# Reshaping a nanobody's interface with ThiS

The starting design is a nanobody modelled against one face of ThiS, a cyanobacterial thiamine biosynthesis protein. All structures and binding outcomes here are computed, not measured.

Target: MAEQEASTGVRVLMTVPQKQEWHCAGGRRVKDILQELQMNPEATIAIANGTLLTPDEVVPEGTELEIRSAVSGGCNHEMHQV

Starting nanobody: QVQLVESGGGLVQPGGSLRLSCAASGFTFSDGIMGWFRQDPGKEREFVAALNWRYGPTAYADSVKGRFTISRDNAKNTLYLQMNNPKPEDTAVYYCARKVNTGPNTAPEAYDYWGQGTQVTVSS

Modelled complex:
């Protein structure tokens, strides 16, 4: 196997419930990555390079993917659950 | 009844290696997060490493990155922690744990099932 210094895969960063860093394979759709992390795509937002990614977008190798909660306020879940 | 049984602990010299095993039974392995934690006497349990059993995403504590590797063997229903280049500060009781709830988590309070622990002692 070649050198491991280059970032192979995807670094998945989140701060809720606490600061965490997970590593997974790249070249997969956002929703596939979320499924592998046992997260609900309808309850999460994925961000890379300051840009919101849709569930169907492919995340390239070497990406830092930030995951945030999609719901922050009580009964207003219809705002983001479509 | 979920059972997690750790083994492979013992005395190891700095710079050596040791592999811990956690034999798991009593649940379906299709989903879930498995992890390793460790605890010194008088201290709180500390996260070491975790993986998603089915798909393989992993997380490591900064103190063990590059030295420890978490892995699993589906055929044997066994989780492993390969400890390379251990240091005296790695001396602890190591626990295998399983989390069934949604979402990744490194806090011990989030894990539902625990093994009895196995002692690892790194001689100085």

Numbering is sequential along each chain, with no antibody scheme. The nanobody's Ile33, Ala50, Ala59 and Pro104 surround target Trp22. CDR2 meets the target's strand at His23 and its helix at Glu36, while CDR3 reaches target Gln18, Gln20 and Gln38. Each variant modifies the current lead, initially this design.

## 1. N52I

Q: What does N52I do to predicted affinity?

A: It raises it, and the variant becomes the lead. In CDR2, Asn52 hydrogen-bonds to target Gln38 and the Glu36 backbone. Isoleucine instead packs against target Trp22, Leu37 and Gln38, although nanobody Ile33 loses Trp22. Covering this hydrophobic patch probably outweighs the lost bonds.

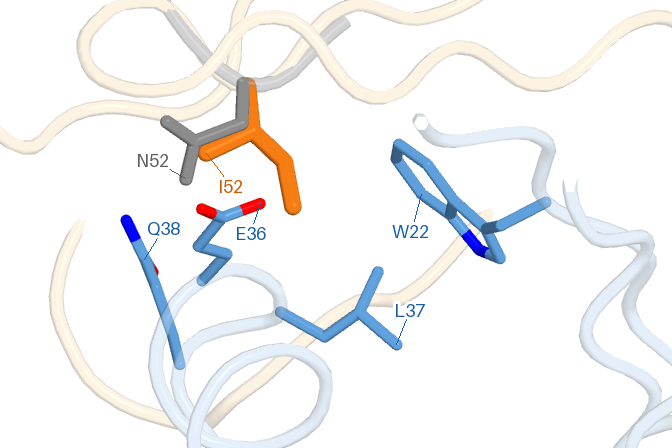
N52I near target Trp22, Leu37 and Gln38, with the old binder overlaid on the new pose (old side chain gray, new orange, target blue). These views use one predicted model apiece and draw its polar contacts as dashes; the description keeps to bonds found in a majority of the models.

## 2. L51F/P104V

Q: Predicted gain, loss or no change from L51F/P104V?

A: A large loss, with no reliable pose. CDR2's Leu51 only grazes target Trp22, but Pro104 nestles against target Met14, Trp22 and Met39, its backbone bonding to Gln20. Losing that rigid ring is a plausible cause, though L51F may contribute.

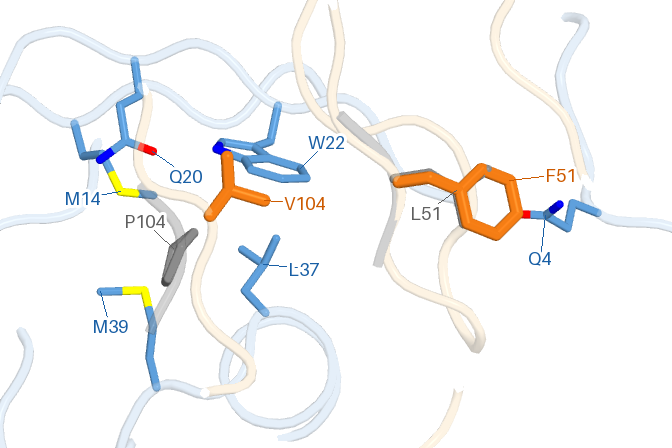
L51F/P104V overlaid on the earlier pose, near target Met14, Trp22 and Met39.

## 3. G103K

Q: Would G103K make a stronger or weaker binder?

A: Neither; the prediction is comparable, so the lead stays. Like glycine, lysine at this CDR3 position only brushes target Gln38. Nanobody Thr102 gains a hydrogen bond to Gln38 and Pro104 trades target Met39 for Leu37, apparently an even exchange.

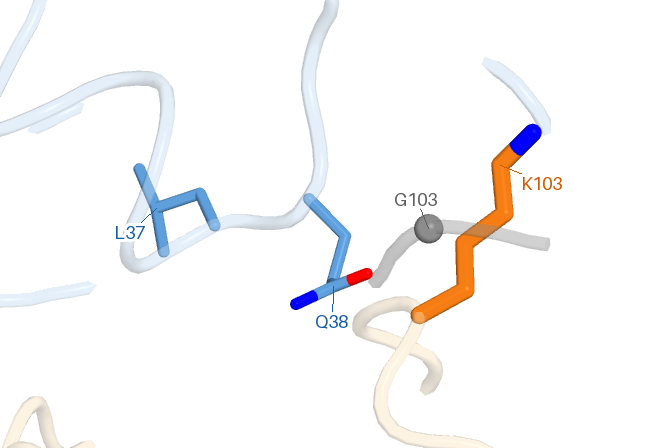
G103K beside target Leu37 and Gln38.

## 4. P104G/A107L

Q: How does P104G/A107L fare against the current lead?

A: Far worse in the prediction, with no dependable placement. Glycine removes the ring that packs on target Trp22 and probably loosens CDR3. Ala107 hardly reaches target Gln18, but leucine's effect cannot be separated out.

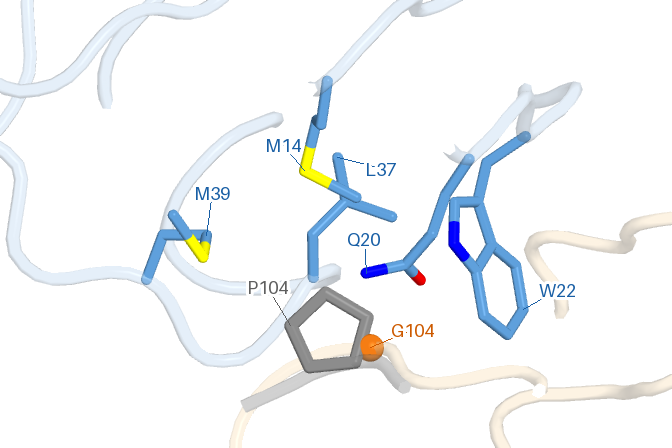
P104G near target Met14, Trp22 and Met39.

## 5. Y55R/N105P/A107S

Q: What's the computed binding outcome of Y55R/N105P/A107S?

A: A steep reduction, leaving the pose uncertain. Tyr55 in CDR2 rests on target Glu36, and Ala107 is peripheral. Asn105 hydrogen-bonds to target Gln18 and, through its backbone, Gln20. Proline lacks both a polar side chain and a backbone NH, making it a suspect.

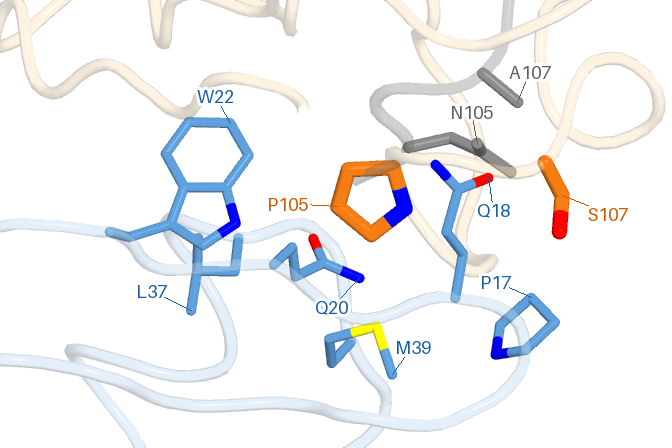
N105P/A107S near target Gln18 and Gln20.

## 6. I33N/T58N

Q: Is I33N/T58N predicted to bind more tightly than the lead?

A: No, far less tightly, and without a credible pose. CDR1's Ile33 packs on target Gln38, while CDR2's Thr58 pairs backbones with target His23. Asparagine is less hydrophobic than isoleucine and less suited to strands than threonine; either could matter.

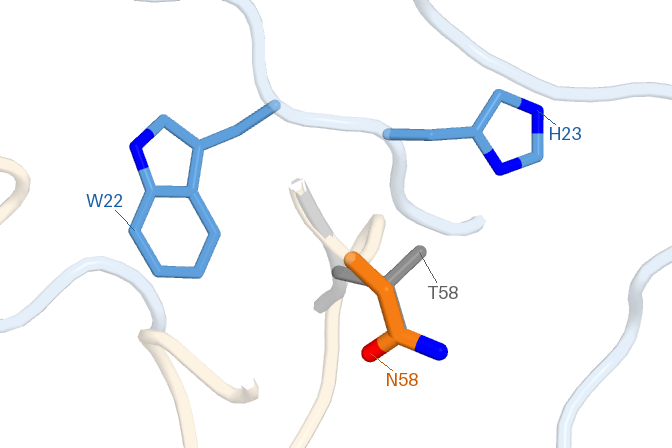
T58N overlaid on the earlier pose, beside target Trp22 and His23.

## 7. I33H/A59K

Q: What does I33H/A59K do to predicted affinity?

A: It reduces it sharply, and no clear pose emerges. Histidine replaces the hydrocarbon side chain against target Gln38, and lysine replaces CDR2's small alanine against target Trp22. Added polarity could disturb either contact.

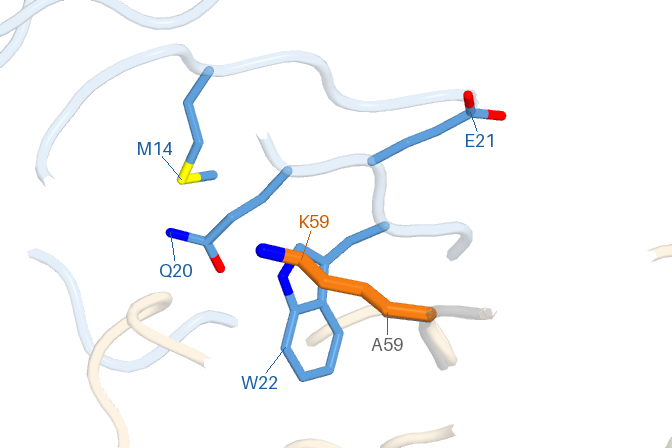
A59K overlaid on the earlier pose, near target Glu21 and Trp22.

## 8. P57Y/T58S/A59K

Q: Gain, loss or no change from P57Y/T58S/A59K?

A: No real change is predicted, so the lead stands. CDR2's Pro57 touches target Cys24 and Leu37. Tyrosine adds target Trp22 and Ile33, plus hydrogen bonds to Arg28 and Glu36. Ser58 keeps the backbone pairing, and Lys59 packs on Trp22, so lysine can fit there.

However, the pose shifts: nanobody Ala50 loses target Trp22, and Ile52 loses target Leu37, perhaps cancelling the gains.

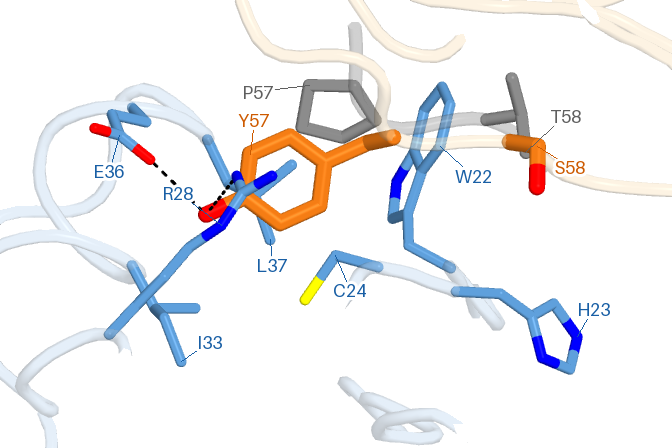
P57Y/T58S near target His23, Arg28, Glu36 and Leu37.

## 9. T58R

Q: Would T58R give a stronger or weaker predicted binder?

A: Weaker. The backbone bond to target His23 survives, so the contacts do not explain the drop.

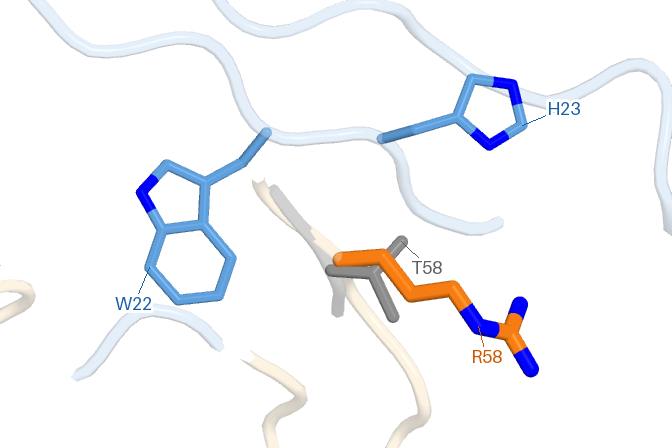
T58R beside target Trp22 and His23.

## 10. G56E/P104I

Q: How does G56E/P104I compare with the current lead?

A: It is predicted to fare much worse, with no trustworthy pose. CDR2's Gly56 has no steady target contact, though glycine may help the loop turn. Isoleucine keeps position 104 hydrophobic but may not reproduce proline's fit against target Trp22.

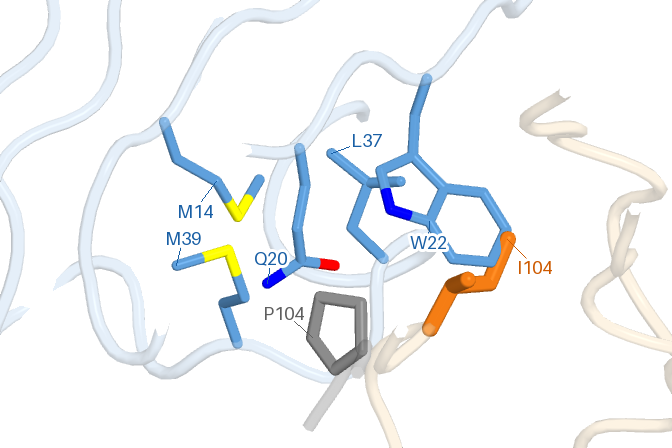
P104I overlaid on the earlier pose, near target Met14, Trp22 and Met39.

## 11. N105Y

Q: What's the modelled binding outcome of N105Y?

A: A large reduction. Tyrosine gives up asparagine's bonds to target Gln18 and Gln20, instead packing on Gln20 and Trp22 and bonding to the Glu21 backbone. The pose shifts, and nanobody Pro104 loses target Met14, Gln20 and Trp22. The bulky ring appears to displace its neighbour.

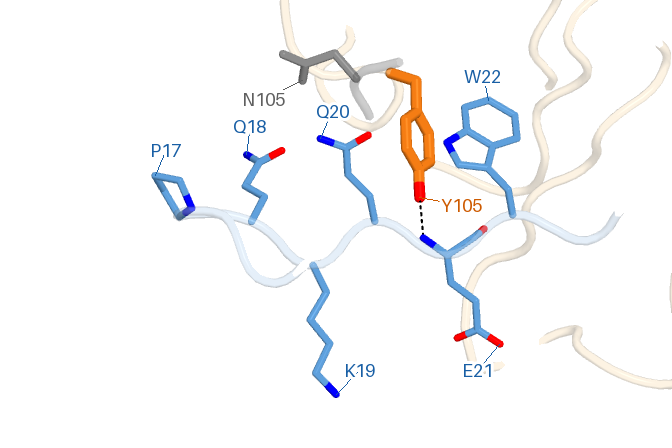
N105Y near target Gln18, Gln20, Glu21 and Trp22.

## 12. G32N/L51E/T58S

Q: Should G32N/L51E/T58S bind more tightly than the lead?

A: No, much less tightly by prediction, with the pose unresolved. CDR1's Gly32 skims target Gln38, Leu51 skims target Trp22, and Ser58 keeps its pairing in variant 8. The contacts explain little, though charge at 51 might disturb the nanobody's own packing.

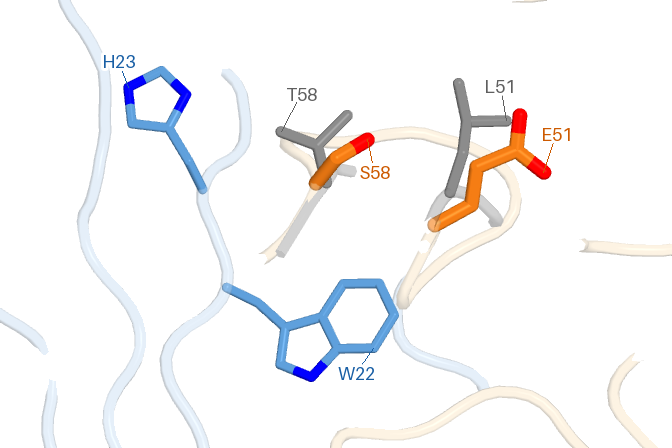
L51E/T58S overlaid on the earlier pose, near target Trp22 and His23.

## 13. G32N/I52M/P104S

Q: What does G32N/I52M/P104S do to expected affinity?

A: It lowers it greatly, and no convincing pose forms. Besides the peripheral change at 32, flexible methionine and polar serine replace the isoleucine and proline on target Trp22. Both could loosen that packing.

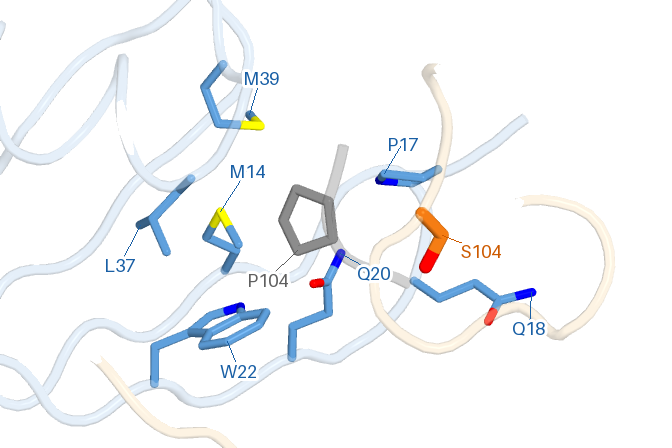
P104S near target Met14, Gln20, Trp22 and Met39.

## 14. I52Q/P57L/T106A

Q: Predicted gain, loss or no change from I52Q/P57L/T106A?

A: A heavy loss, without a settled pose. Ile52 and Pro57, both against target Leu37, become respectively more polar and more flexible. In CDR3, alanine cannot make threonine's side-chain hydrogen bonds, where Thr106 meets target Gln18 and Gln20. Any of these could contribute.

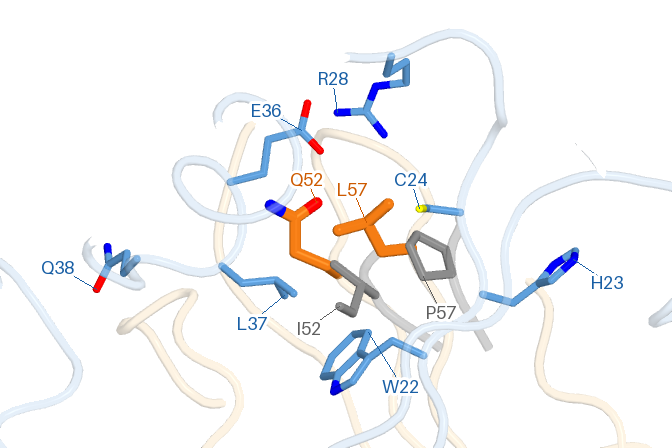
I52Q/P57L near target Trp22, Cys24 and Leu37.

## 15. P104G/N105G/A107P

Q: Would P104G/N105G/A107P bind more strongly or more weakly?

A: Far more weakly, the prediction says, with no reliable docking. The glycines strip away side chains facing target Trp22 and Gln18, while proline constrains the backbone nearby. CDR3 probably loses its shape.

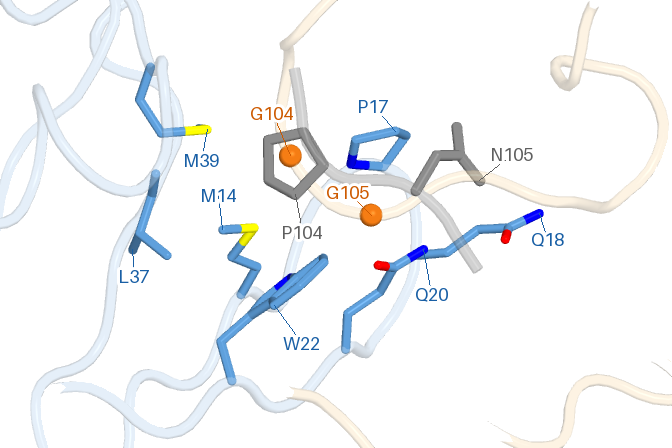
P104G/N105G near target Gln18, Gln20 and Trp22.

## 16. I52Y/T106I

Q: How does I52Y/T106I fare against the current lead?

A: Better in the prediction, and it takes the lead. Tyr52 retains packing on target Trp22, Leu37 and Gln38 and adds a hydrogen bond to the Leu37 backbone. Ile106 exchanges threonine's bond to target Gln18 for packing, still touching Gln20. Nanobody Ile33 also regains Trp22. Either substitution could supply the gain.

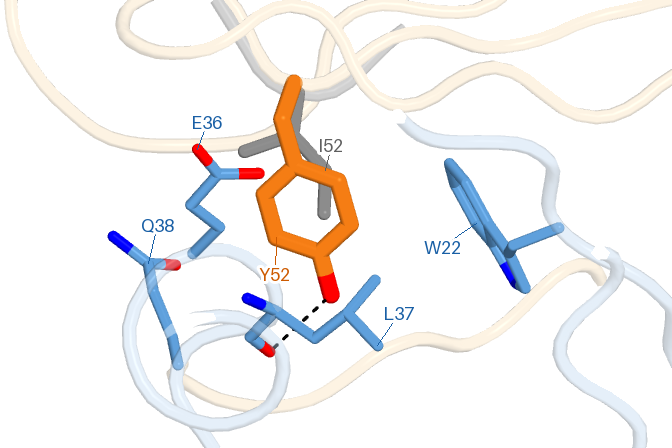
I52Y near target Trp22, Leu37 and Gln38.

## 17. Y52I/P57Y/G103K

Q: What's the predicted binding outcome of Y52I/P57Y/G103K?

A: An improvement, and a new lead that retains Ile106. Position 52 now packs only on target Trp22. Tyr57 extends proline's reach from target Cys24 and Leu37 to Trp22, Ile33 and Glu36, hydrogen-bonding to Glu36. Lys103 swaps glycine's backbone bond with target Gln38 for packing, while nanobody Thr102 bonds to the Glu36 backbone.

Variants containing P57Y or G103K were neutral earlier, so the gain may depend on the combination.

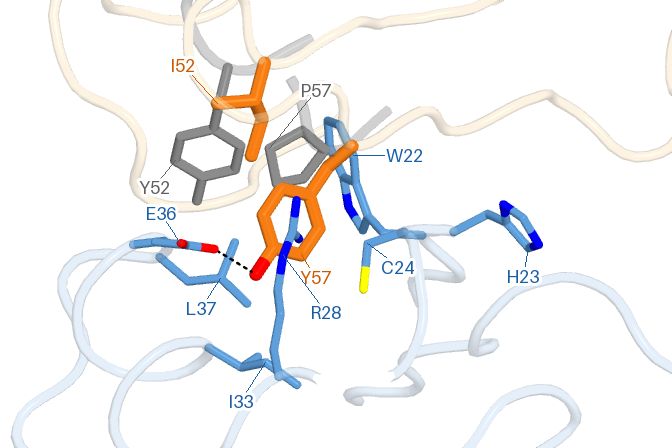
Y52I/P57Y near target Trp22, Cys24, Ile33, Glu36 and Leu37.

## What this target wants

The best design overall carries N52I/P57Y/G103K/T106I. It is predicted to bind far better than the start, with a confidently modelled interface.

Final nanobody: QVQLVESGGGLVQPGGSLRLSCAASGFTFSDGIMGWFRQDPGKEREFVAALIWRYGYTAYADSVKGRFTISRDNAKNTLYLQMNNPKPEDTAVYYCARKVNTKPNIAPEAYDYWGQGTQVTVSS

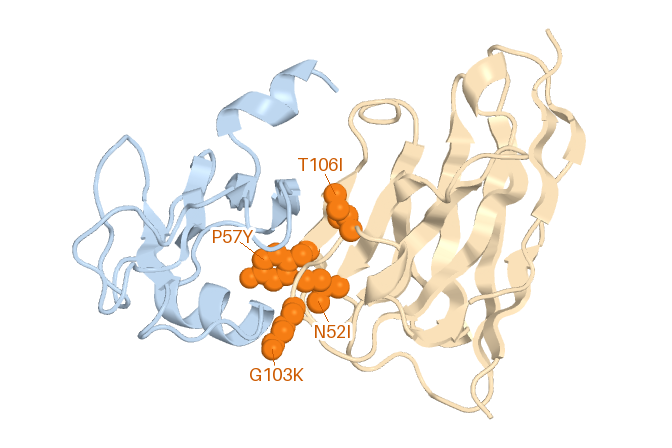
The final complex, target pale blue and binder pale orange, with side chains that differ from the start as orange spheres.

The predictions favor hydrophobic cover for target Trp22 and Leu37. On the nanobody, that means isoleucine or tyrosine at 52, with Ile33 and Pro104 retained. Tyr57 suits the surface between the target's strand and helix, offering a ring for packing and a hydroxyl for target Glu36.

Around that core, they favor compact, polar Asn105 and Thr58's backbone pairing with target His23. The best design also has Ile106 against target Gln18 and Gln20, Lys103 against target Gln38, and a salt bridge from framework Lys65 to target Glu21.

Avoid tyrosine at 105 and arginine at 58, each predicted to weaken binding on its own. Be wary of replacing Pro104 or making nanobody Ile33 polar: every such variant fares far worse in the predictions, though always alongside other substitutions.